Sequence edits in a minibinder against an actinomycete protein

The target is a carboxymuconolactone decarboxylase-like domain-containing protein from Actinomycetes.

Target sequence: MTSRRPMSATTSEGCQMNGTNDGEATPPPTVSRRDRGIAAYARIFALPEQEVPAAFAELVGPEFAEEALQAAGGAGWWHPALTARDRSIAIITALACQGVADKRLRTHVRLGMRHGLDQDALTALAALLAGYIGYPRASITMETIKDEYAHTDRTEP

Starting binder sequence: MSKAMRKFLKREFKRMKRELKARQQRELDEVAAELAAASGSGELTEEDEEILFNLQFFQTQQIDALDDLAFDTLNAN

Predicted starting complex, target first:
Amino acid sequence: MTSRRPMSATTSEGCQMNGTNDGEATPPPTVSRRDRGIAAYARIFALPEQEVPAAFAELVGPEFAEEALQAAGGAGWWHPALTARDRSIAIITALACQGVADKRLRTHVRLGMRHGLDQDALTALAALLAGYIGYPRASITMETIKDEYAHTDRTEP
Amino acid sequence: MSKAMRKFLKREFKRMKRELKARQQRELDEVAAELAAASGSGELTEEDEEILFNLQFFQTQQIDALDDLAFDTLNAN
């Protein structure tokens, strides 16, 4: 019995059962790239994972949705070198740079709040961005931040 | 919630998150060492790296769940 056998679900080269039950250890679940993408978009859409593929396909069509799910399963969303907070900062910055001011920006401001970006942090982000993208676009970002905090105070997440 | 209670809960959630991250790092190191030992060469294969990436995916979800709990707790009522 090799106690050092890899835990990979793909290592089925005739290997016997290892001692995975010792100490009640459970093998790590196998998850596909697509499944990780579904998990990412479940957070973005605030939907159960089971509903994500159909909801996304309804929104943008099945071909675009499938490509987006595969992309979101990769390192951009899930690499541990960036915290969820870091990702939210990067995404909000990218949207602000493009002048996006609709539901897409609101969604990522709200996720950033869940990921630890309080109002002071998001205000500092908008102020920082103004020097790089100009005050008109940074002001739009700041307005969205204030609106999302007003919604949080009023409607409670 | 009182200002004092909010401050206390923020401290507690920060402590819990640090402890969770420390445990996750130990878990990651143990699995990586196990995979390296099993490889015969001491180096990780592409397959081994995918296993570690998936472990990190689940670890990230655990952090997200703690962040959600903290957010919901601090914004209750």

All structures described here are predicted, and every verdict on binding is computed from their interfaces rather than measured.

Trial 1. The binder edits L35V, F57I, F71N and D72L are together predicted to be strongly deleterious. In the starting design, F57 rests against target V31, R36, A39 and W78, F71 lies on target M113 and R114, and D72 forms a salt bridge with that same arginine. Binder L35 has no steady contact. The variant cannot be placed reliably on the target, plausibly because it gives up two aromatic rings and a complementary charge at once. The starting sequence remains the working design.

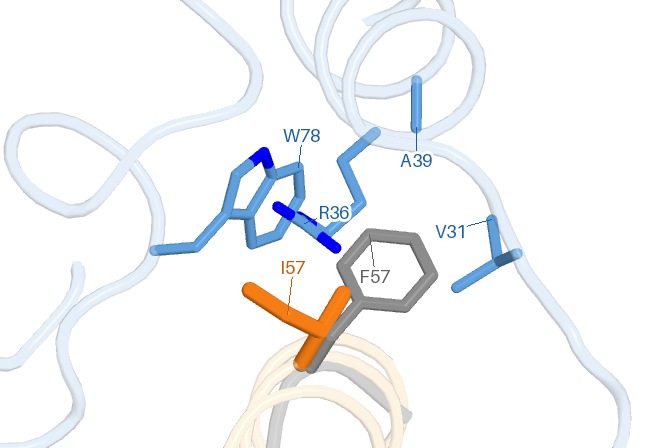
F57I overlaid on the earlier pose, with the old side chain gray, the new one orange, and target V31, R36, A39 and W78 blue. Only one of the repeated predictions is pictured each time, with dashes for its possible hydrogen bonds; the text follows the consensus of the predictions, so the two can differ.

Trial 2. Combining A38I, E50R, F53L and D64S is predicted to be highly deleterious. Binder E50 and D64 originally pair with target R36 and R43, respectively, while F53 meets target R36, A75 and W78; A38 lies outside the interface. No dependable binding mode emerges. A smaller side chain at 53 and a positive charge near target R36 may both contribute.

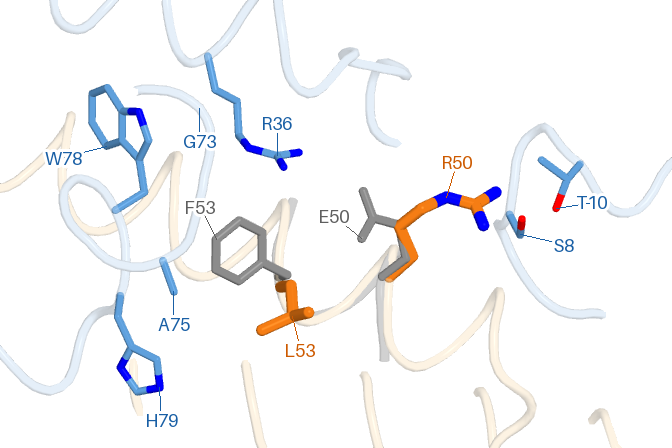
F53L and E50R overlaid on the earlier pose, near target R36, A75 and W78.

Trial 3. For E47R with D67H, the prediction is strongly deleterious. Binder E47 has no regular partner and D67 only grazes target R114 and H115, so the contacts do not explain why the variant lacks a clear placement. Removing two acids from a helix that faces several target arginines is one possible cause.

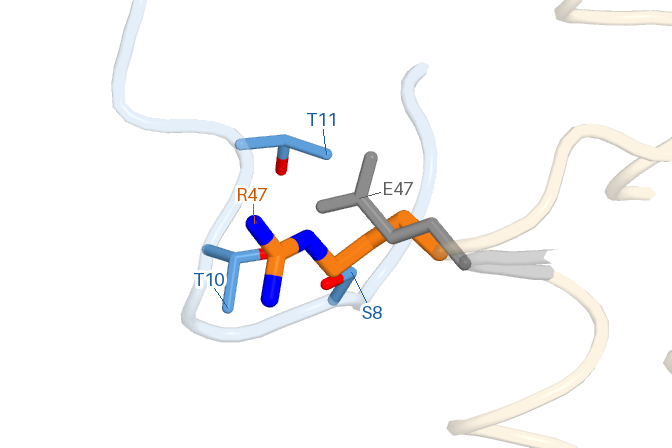
E47R superimposed on the earlier pose, beside target S8, T10 and T11.

Trial 4. The pair E47S and T60I is predicted to be beneficial. Binder position 47 has no steady contact in either form, whereas position 60 lies against target W78 before and after a shift in the pose. Isoleucine keeps the branched shape of threonine but replaces its hydroxyl with hydrocarbon, which may suit the indole ring better, although the two edits are not tested separately. Both enter the working design.

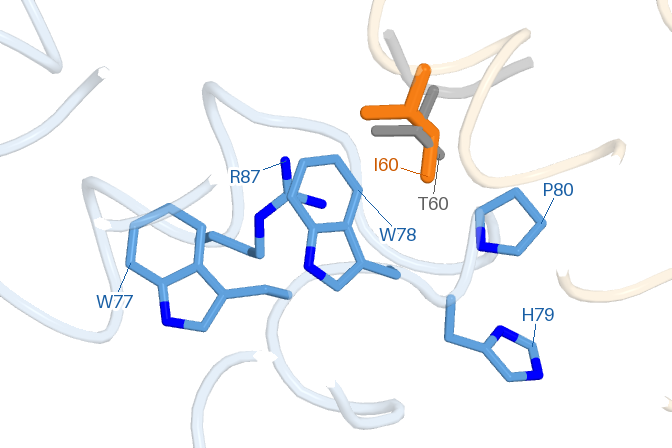
T60I with target W77, W78, H79, P80 and R87.

Trial 5. Together, S39V, F53W, N54Q and D72Q are predicted to be severely deleterious. Binder S39 is free of the target, but F53 sits among target R36, A75 and W78, N54 hydrogen-bonds to target R36, and D72 pairs with target R114. No convincing complex is obtained. The larger ring may fit poorly at 53, and a neutral glutamine at 72 cannot keep the salt bridge.

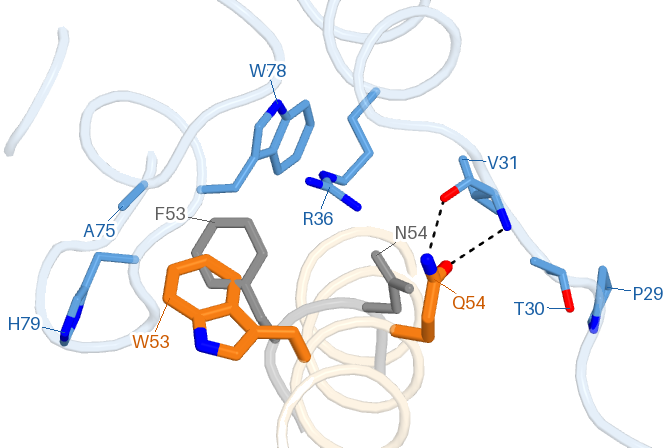
F53W and N54Q with target V31, R36, A75 and W78.

Trial 6. The set E34K, F58Y, Q61R and D64Y is predicted to be beneficial. Binder Y58 retains the packing against target P28, P29 and V31 and adds a hydrogen bond to the P29 backbone. Like the glutamine it replaces, R61 touches target W78, but it also forms a salt bridge with target E49. Y64 gives up the charge pairing with target R43, stays against R43 and H115, and extends to W78 and A84. Binder position 34 remains unengaged. As the pose shifts, binder N54 trades its hydrogen bond with target R36 for one to the P29 backbone and meets T30, while binder E50 and F53 lose target R36 and A75, respectively. Broader packing and new polar bonds appear to outweigh two lost salt bridges. All four edits are carried forward.

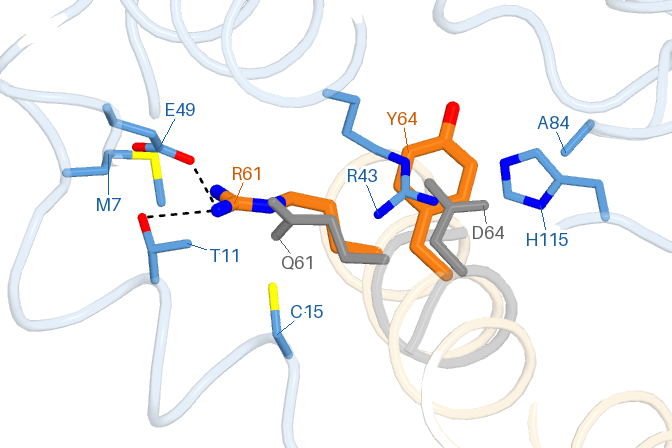
D64Y and Q61R among target R43, E49, A84 and H115.

Trial 7. With K17E, S47E, F57Y and D67M, the predicted effect is beneficial. Binder M67 exchanges the aspartate's hydrogen bond to target H115 for packing across both A84 and H115, a surface that may suit a flexible nonpolar chain. Y57 keeps the phenylalanine's four target neighbours. Position 17 loses a faint contact with target H115, and the restored E47 has no steady partner. In the adjusted pose, binder Y64 gains a hydrogen bond to target R87, while Y58 leaves target V31. No single edit can be credited, and all four join the working design.

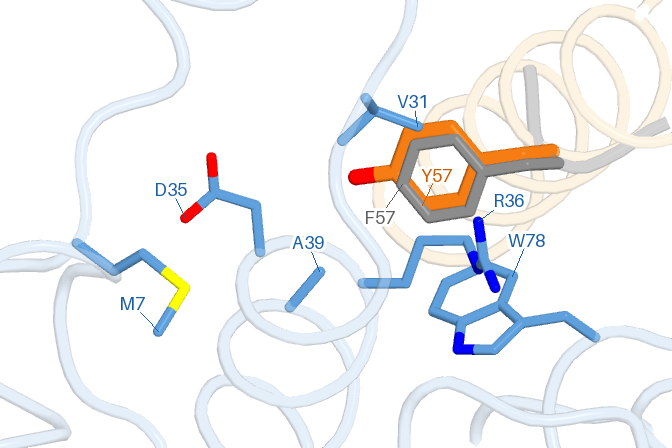
F57Y surrounded by target V31, D35, R36, A39 and W78.

Trial 8. Introducing I60Y and D72W is predicted to be deleterious. Binder Y60 keeps target W78, reaches P80 and hydrogen-bonds to the L82 backbone, but W72 forfeits the salt bridge to target R114 and finds no replacement. The binder also moves, separating its R61 from target W78 and breaking the bond from its Y64 to target R87. The local gains at 60 seem insufficient to repay these losses, and neither edit is kept.

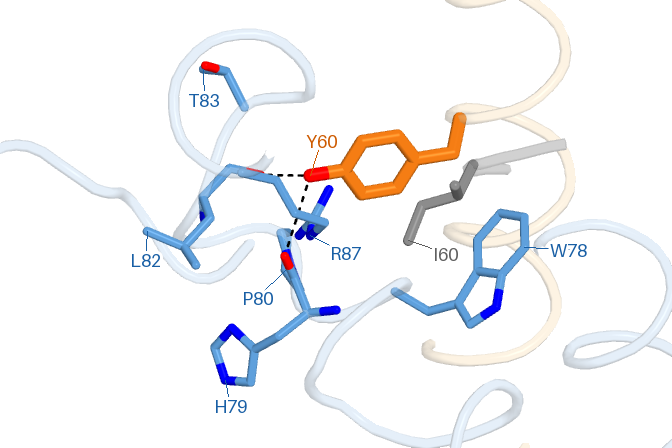
I60Y beside target W78, P80, L82 and R87.

Trial 9. R6E and Q62T are jointly predicted to be strongly deleterious. R6, on the binder's first helix, forms a salt bridge with target E156, whereas Q62 has no lasting contact. The variant's position on the target is uncertain. Glutamate at 6 would turn an attractive pair into a repulsive one, which is a plausible cause.

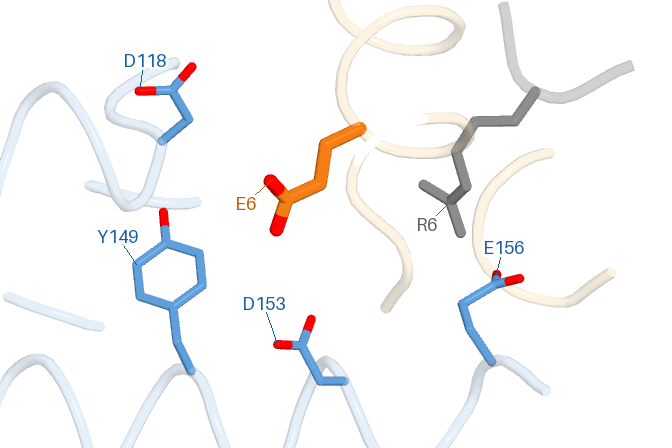
R6E overlaid on the earlier pose, near target Y149, D153 and E156.

Trial 10. The combination of R6M, V31M, K34R and D68P is predicted to be highly deleterious. Binder M6 loses the salt bridge to target E156, and P68 loses those to target R43 and R114; proline may also distort the second helix. In the shifted complex, binder M31 and I51 meet target P27, and R34 contacts target E24 and the A25 backbone. Binder Y58 exchanges packing on target P29 for V31, and Y64 loses target R87 and H115. The new peripheral contacts apparently cannot replace the established ones.

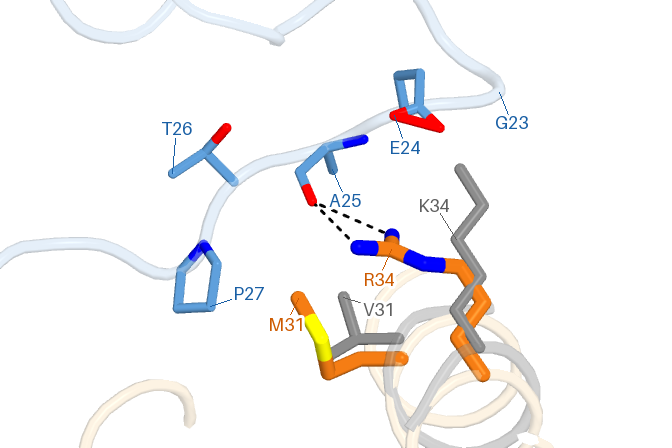
K34R and V31M alongside target E24, A25 and P27.

Trial 11. For F53N, Y58M, Q62Y and F71A, the expected effect is severely deleterious. Three binder rings are removed: F53 from target R36 and W78, Y58 from target P28 and P29, and F71 from target M113 and R114. The added ring at 62 occupies a previously unengaged position. No reliable pose remains, probably because packing is reduced along much of the helix.

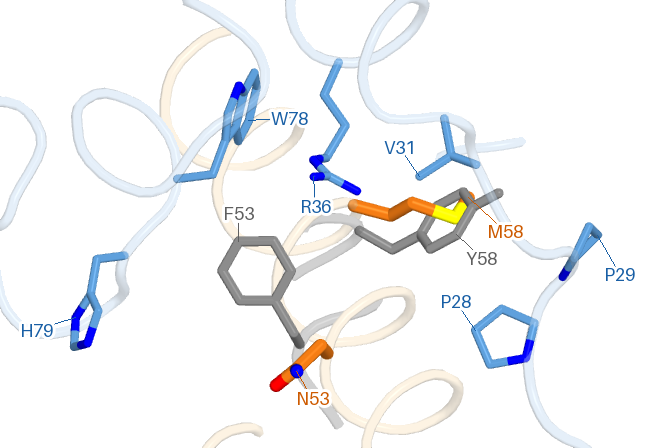
F53N and Y58M superimposed on the earlier pose, with target P28, P29, R36 and W78.

Trial 12. I51T, Y58L, R61N and F71Y are collectively predicted to be deleterious. After a shift in pose, binder L58 still touches target P28 but loses both packing and hydrogen bonding to P29. N61 keeps target W78 without the salt bridge to E49. Y71 preserves the contacts with target M113 and R114, and T51 merely brushes target P28. The losses at 58 and 61 offer the likeliest explanation, and the working design stands.

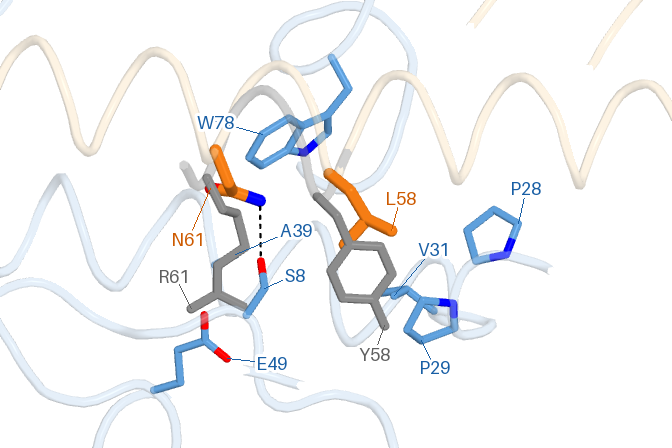
Y58L and R61N with target P28, P29, E49 and W78.

Trial 13. Applying K34I, F53Q, Y57V and N77Q is predicted to be strongly deleterious. Binder K34 and N77 have little or no contact, but F53 and Y57, one helical turn apart, both lie against target R36 and W78. The variant has no well-defined placement. Glutamine and valine probably cannot reproduce the broad, flat faces that these rings offer to arginine and tryptophan.

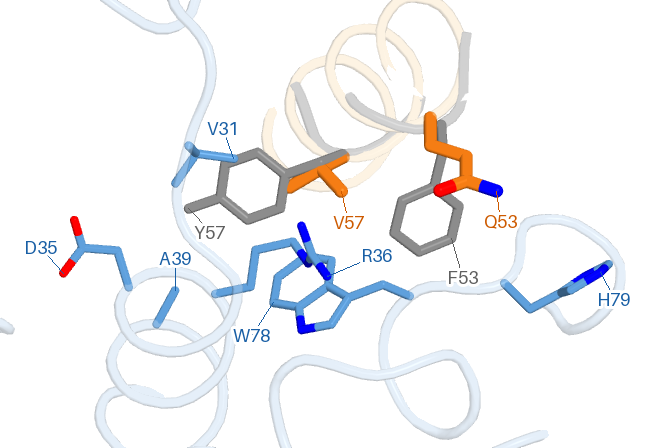
Y57V and F53Q overlaid on the earlier pose, among target V31, R36, A39 and W78.

Trial 14. The edits F53Q, Y58M, D68T and D72Q are predicted to be highly deleterious. They remove binder rings from target R36 and W78 and from target P28 and P29, along with the acids that pair with target R43 and R114. No trustworthy complex results, and lost packing cannot be distinguished from lost charge as the cause.

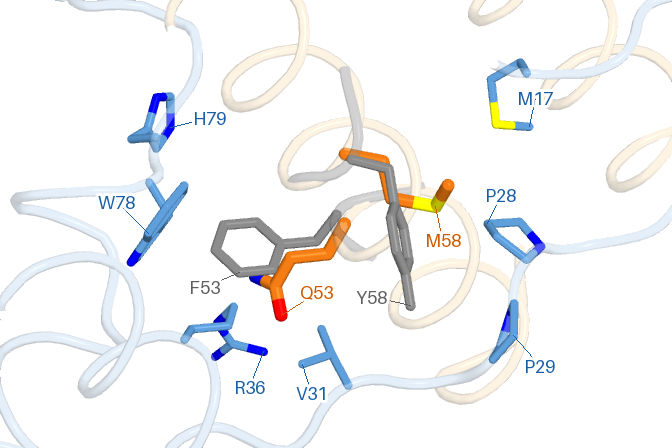
Y58M and F53Q laid over the earlier pose, near target P28, P29, R36 and W78.

Trial 15. E27S paired with Q56N is predicted to be strongly deleterious. Binder position 27 remains unengaged and N56 still touches target P80, so the edited residues' own contacts do not explain the result. The pose shifts, however: binder F53 leaves target W78 and N54 loses its bond to the target P29 backbone, although Y58 regains target V31. The longer glutamine may help to seat the helix.

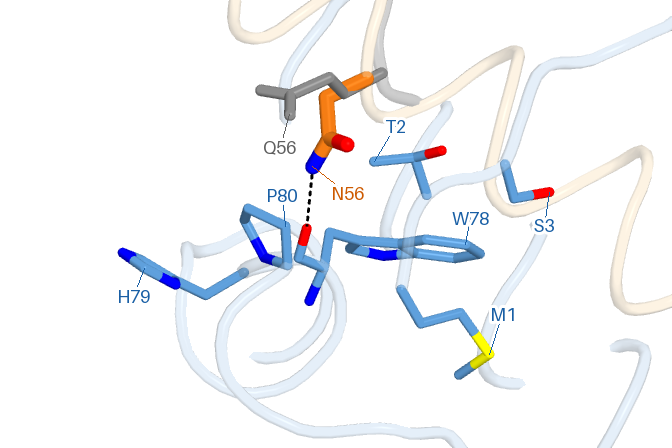
Q56N next to target W78, H79 and P80.

Trial 16. For F53D with Q62F, the prediction is severely deleterious. Binder F53 normally covers target R36 and W78, while Q62 has no steady partner, and the variant cannot be positioned with confidence. Aspartate could in principle pair with the arginine, but the result suggests that this site favors a phenyl ring over a complementary charge.

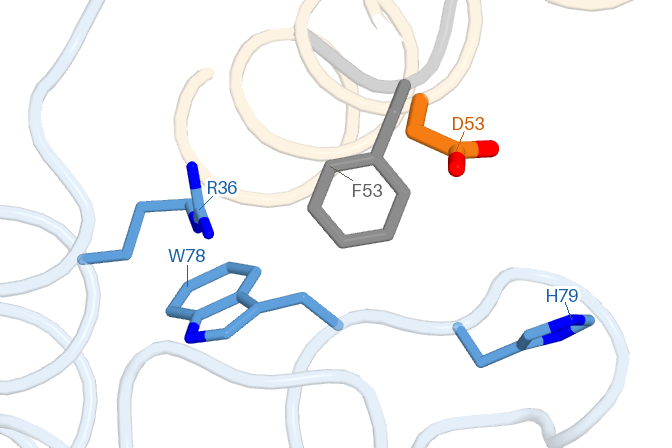
F53D overlaid on the earlier pose, with target R36, W78 and H79.

The best design overall is the working design from trial 7, which differs from the start by K17E, E34K, F57Y, F58Y, T60I, Q61R, D64Y and D67M. Together these edits are predicted to be strongly beneficial, and the interface is modelled with confidence.

Final binder sequence: MSKAMRKFLKREFKRMERELKARQQRELDEVAAKLAAASGSGELTEEDEEILFNLQYYQIRQIYALMDLAFDTLNAN

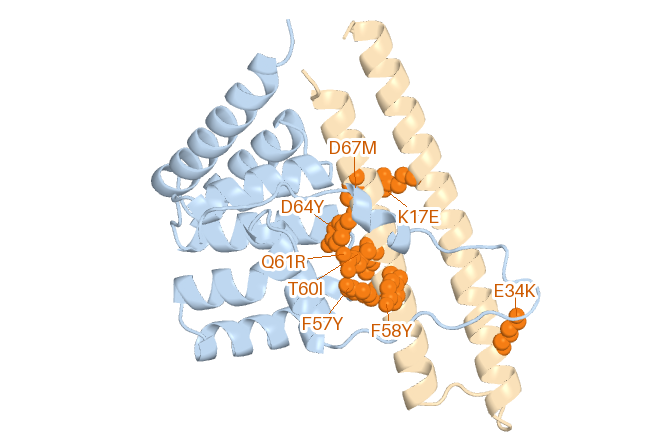
The final complex, with the target pale blue, the binder pale orange, and side chains that differ from the start as orange spheres.

The predictions favor a binder whose second helix presents an aromatic and nonpolar face to the region around target W78, although edits always come in groups and individual preferences are therefore inferred. Binder F53, Y57, I60 and Y64 form the centre of this face. At one end, Y58 and N54 engage the target loop around P29 through packing and backbone hydrogen bonds, and Q56 rests on target P80. At the other, nonpolar M67 and F71 cover target A84 and M113 to H115. Matching charges complete the interface: acids at binder 68 and 72 for target R43 and R114, and arginines at binder 6 and 61 for target E156 and E49.

The predictions disfavor replacing binder F53, since every variant with leucine, tryptophan, asparagine, glutamine or aspartate there lacks a reliable pose. They also argue against removing the rings at 57, 58 or 71, shortening Q56, neutralizing or reversing the matched charges, and placing proline in the binding helix. Extra contacts are not expected to help when they come at the cost of these interactions.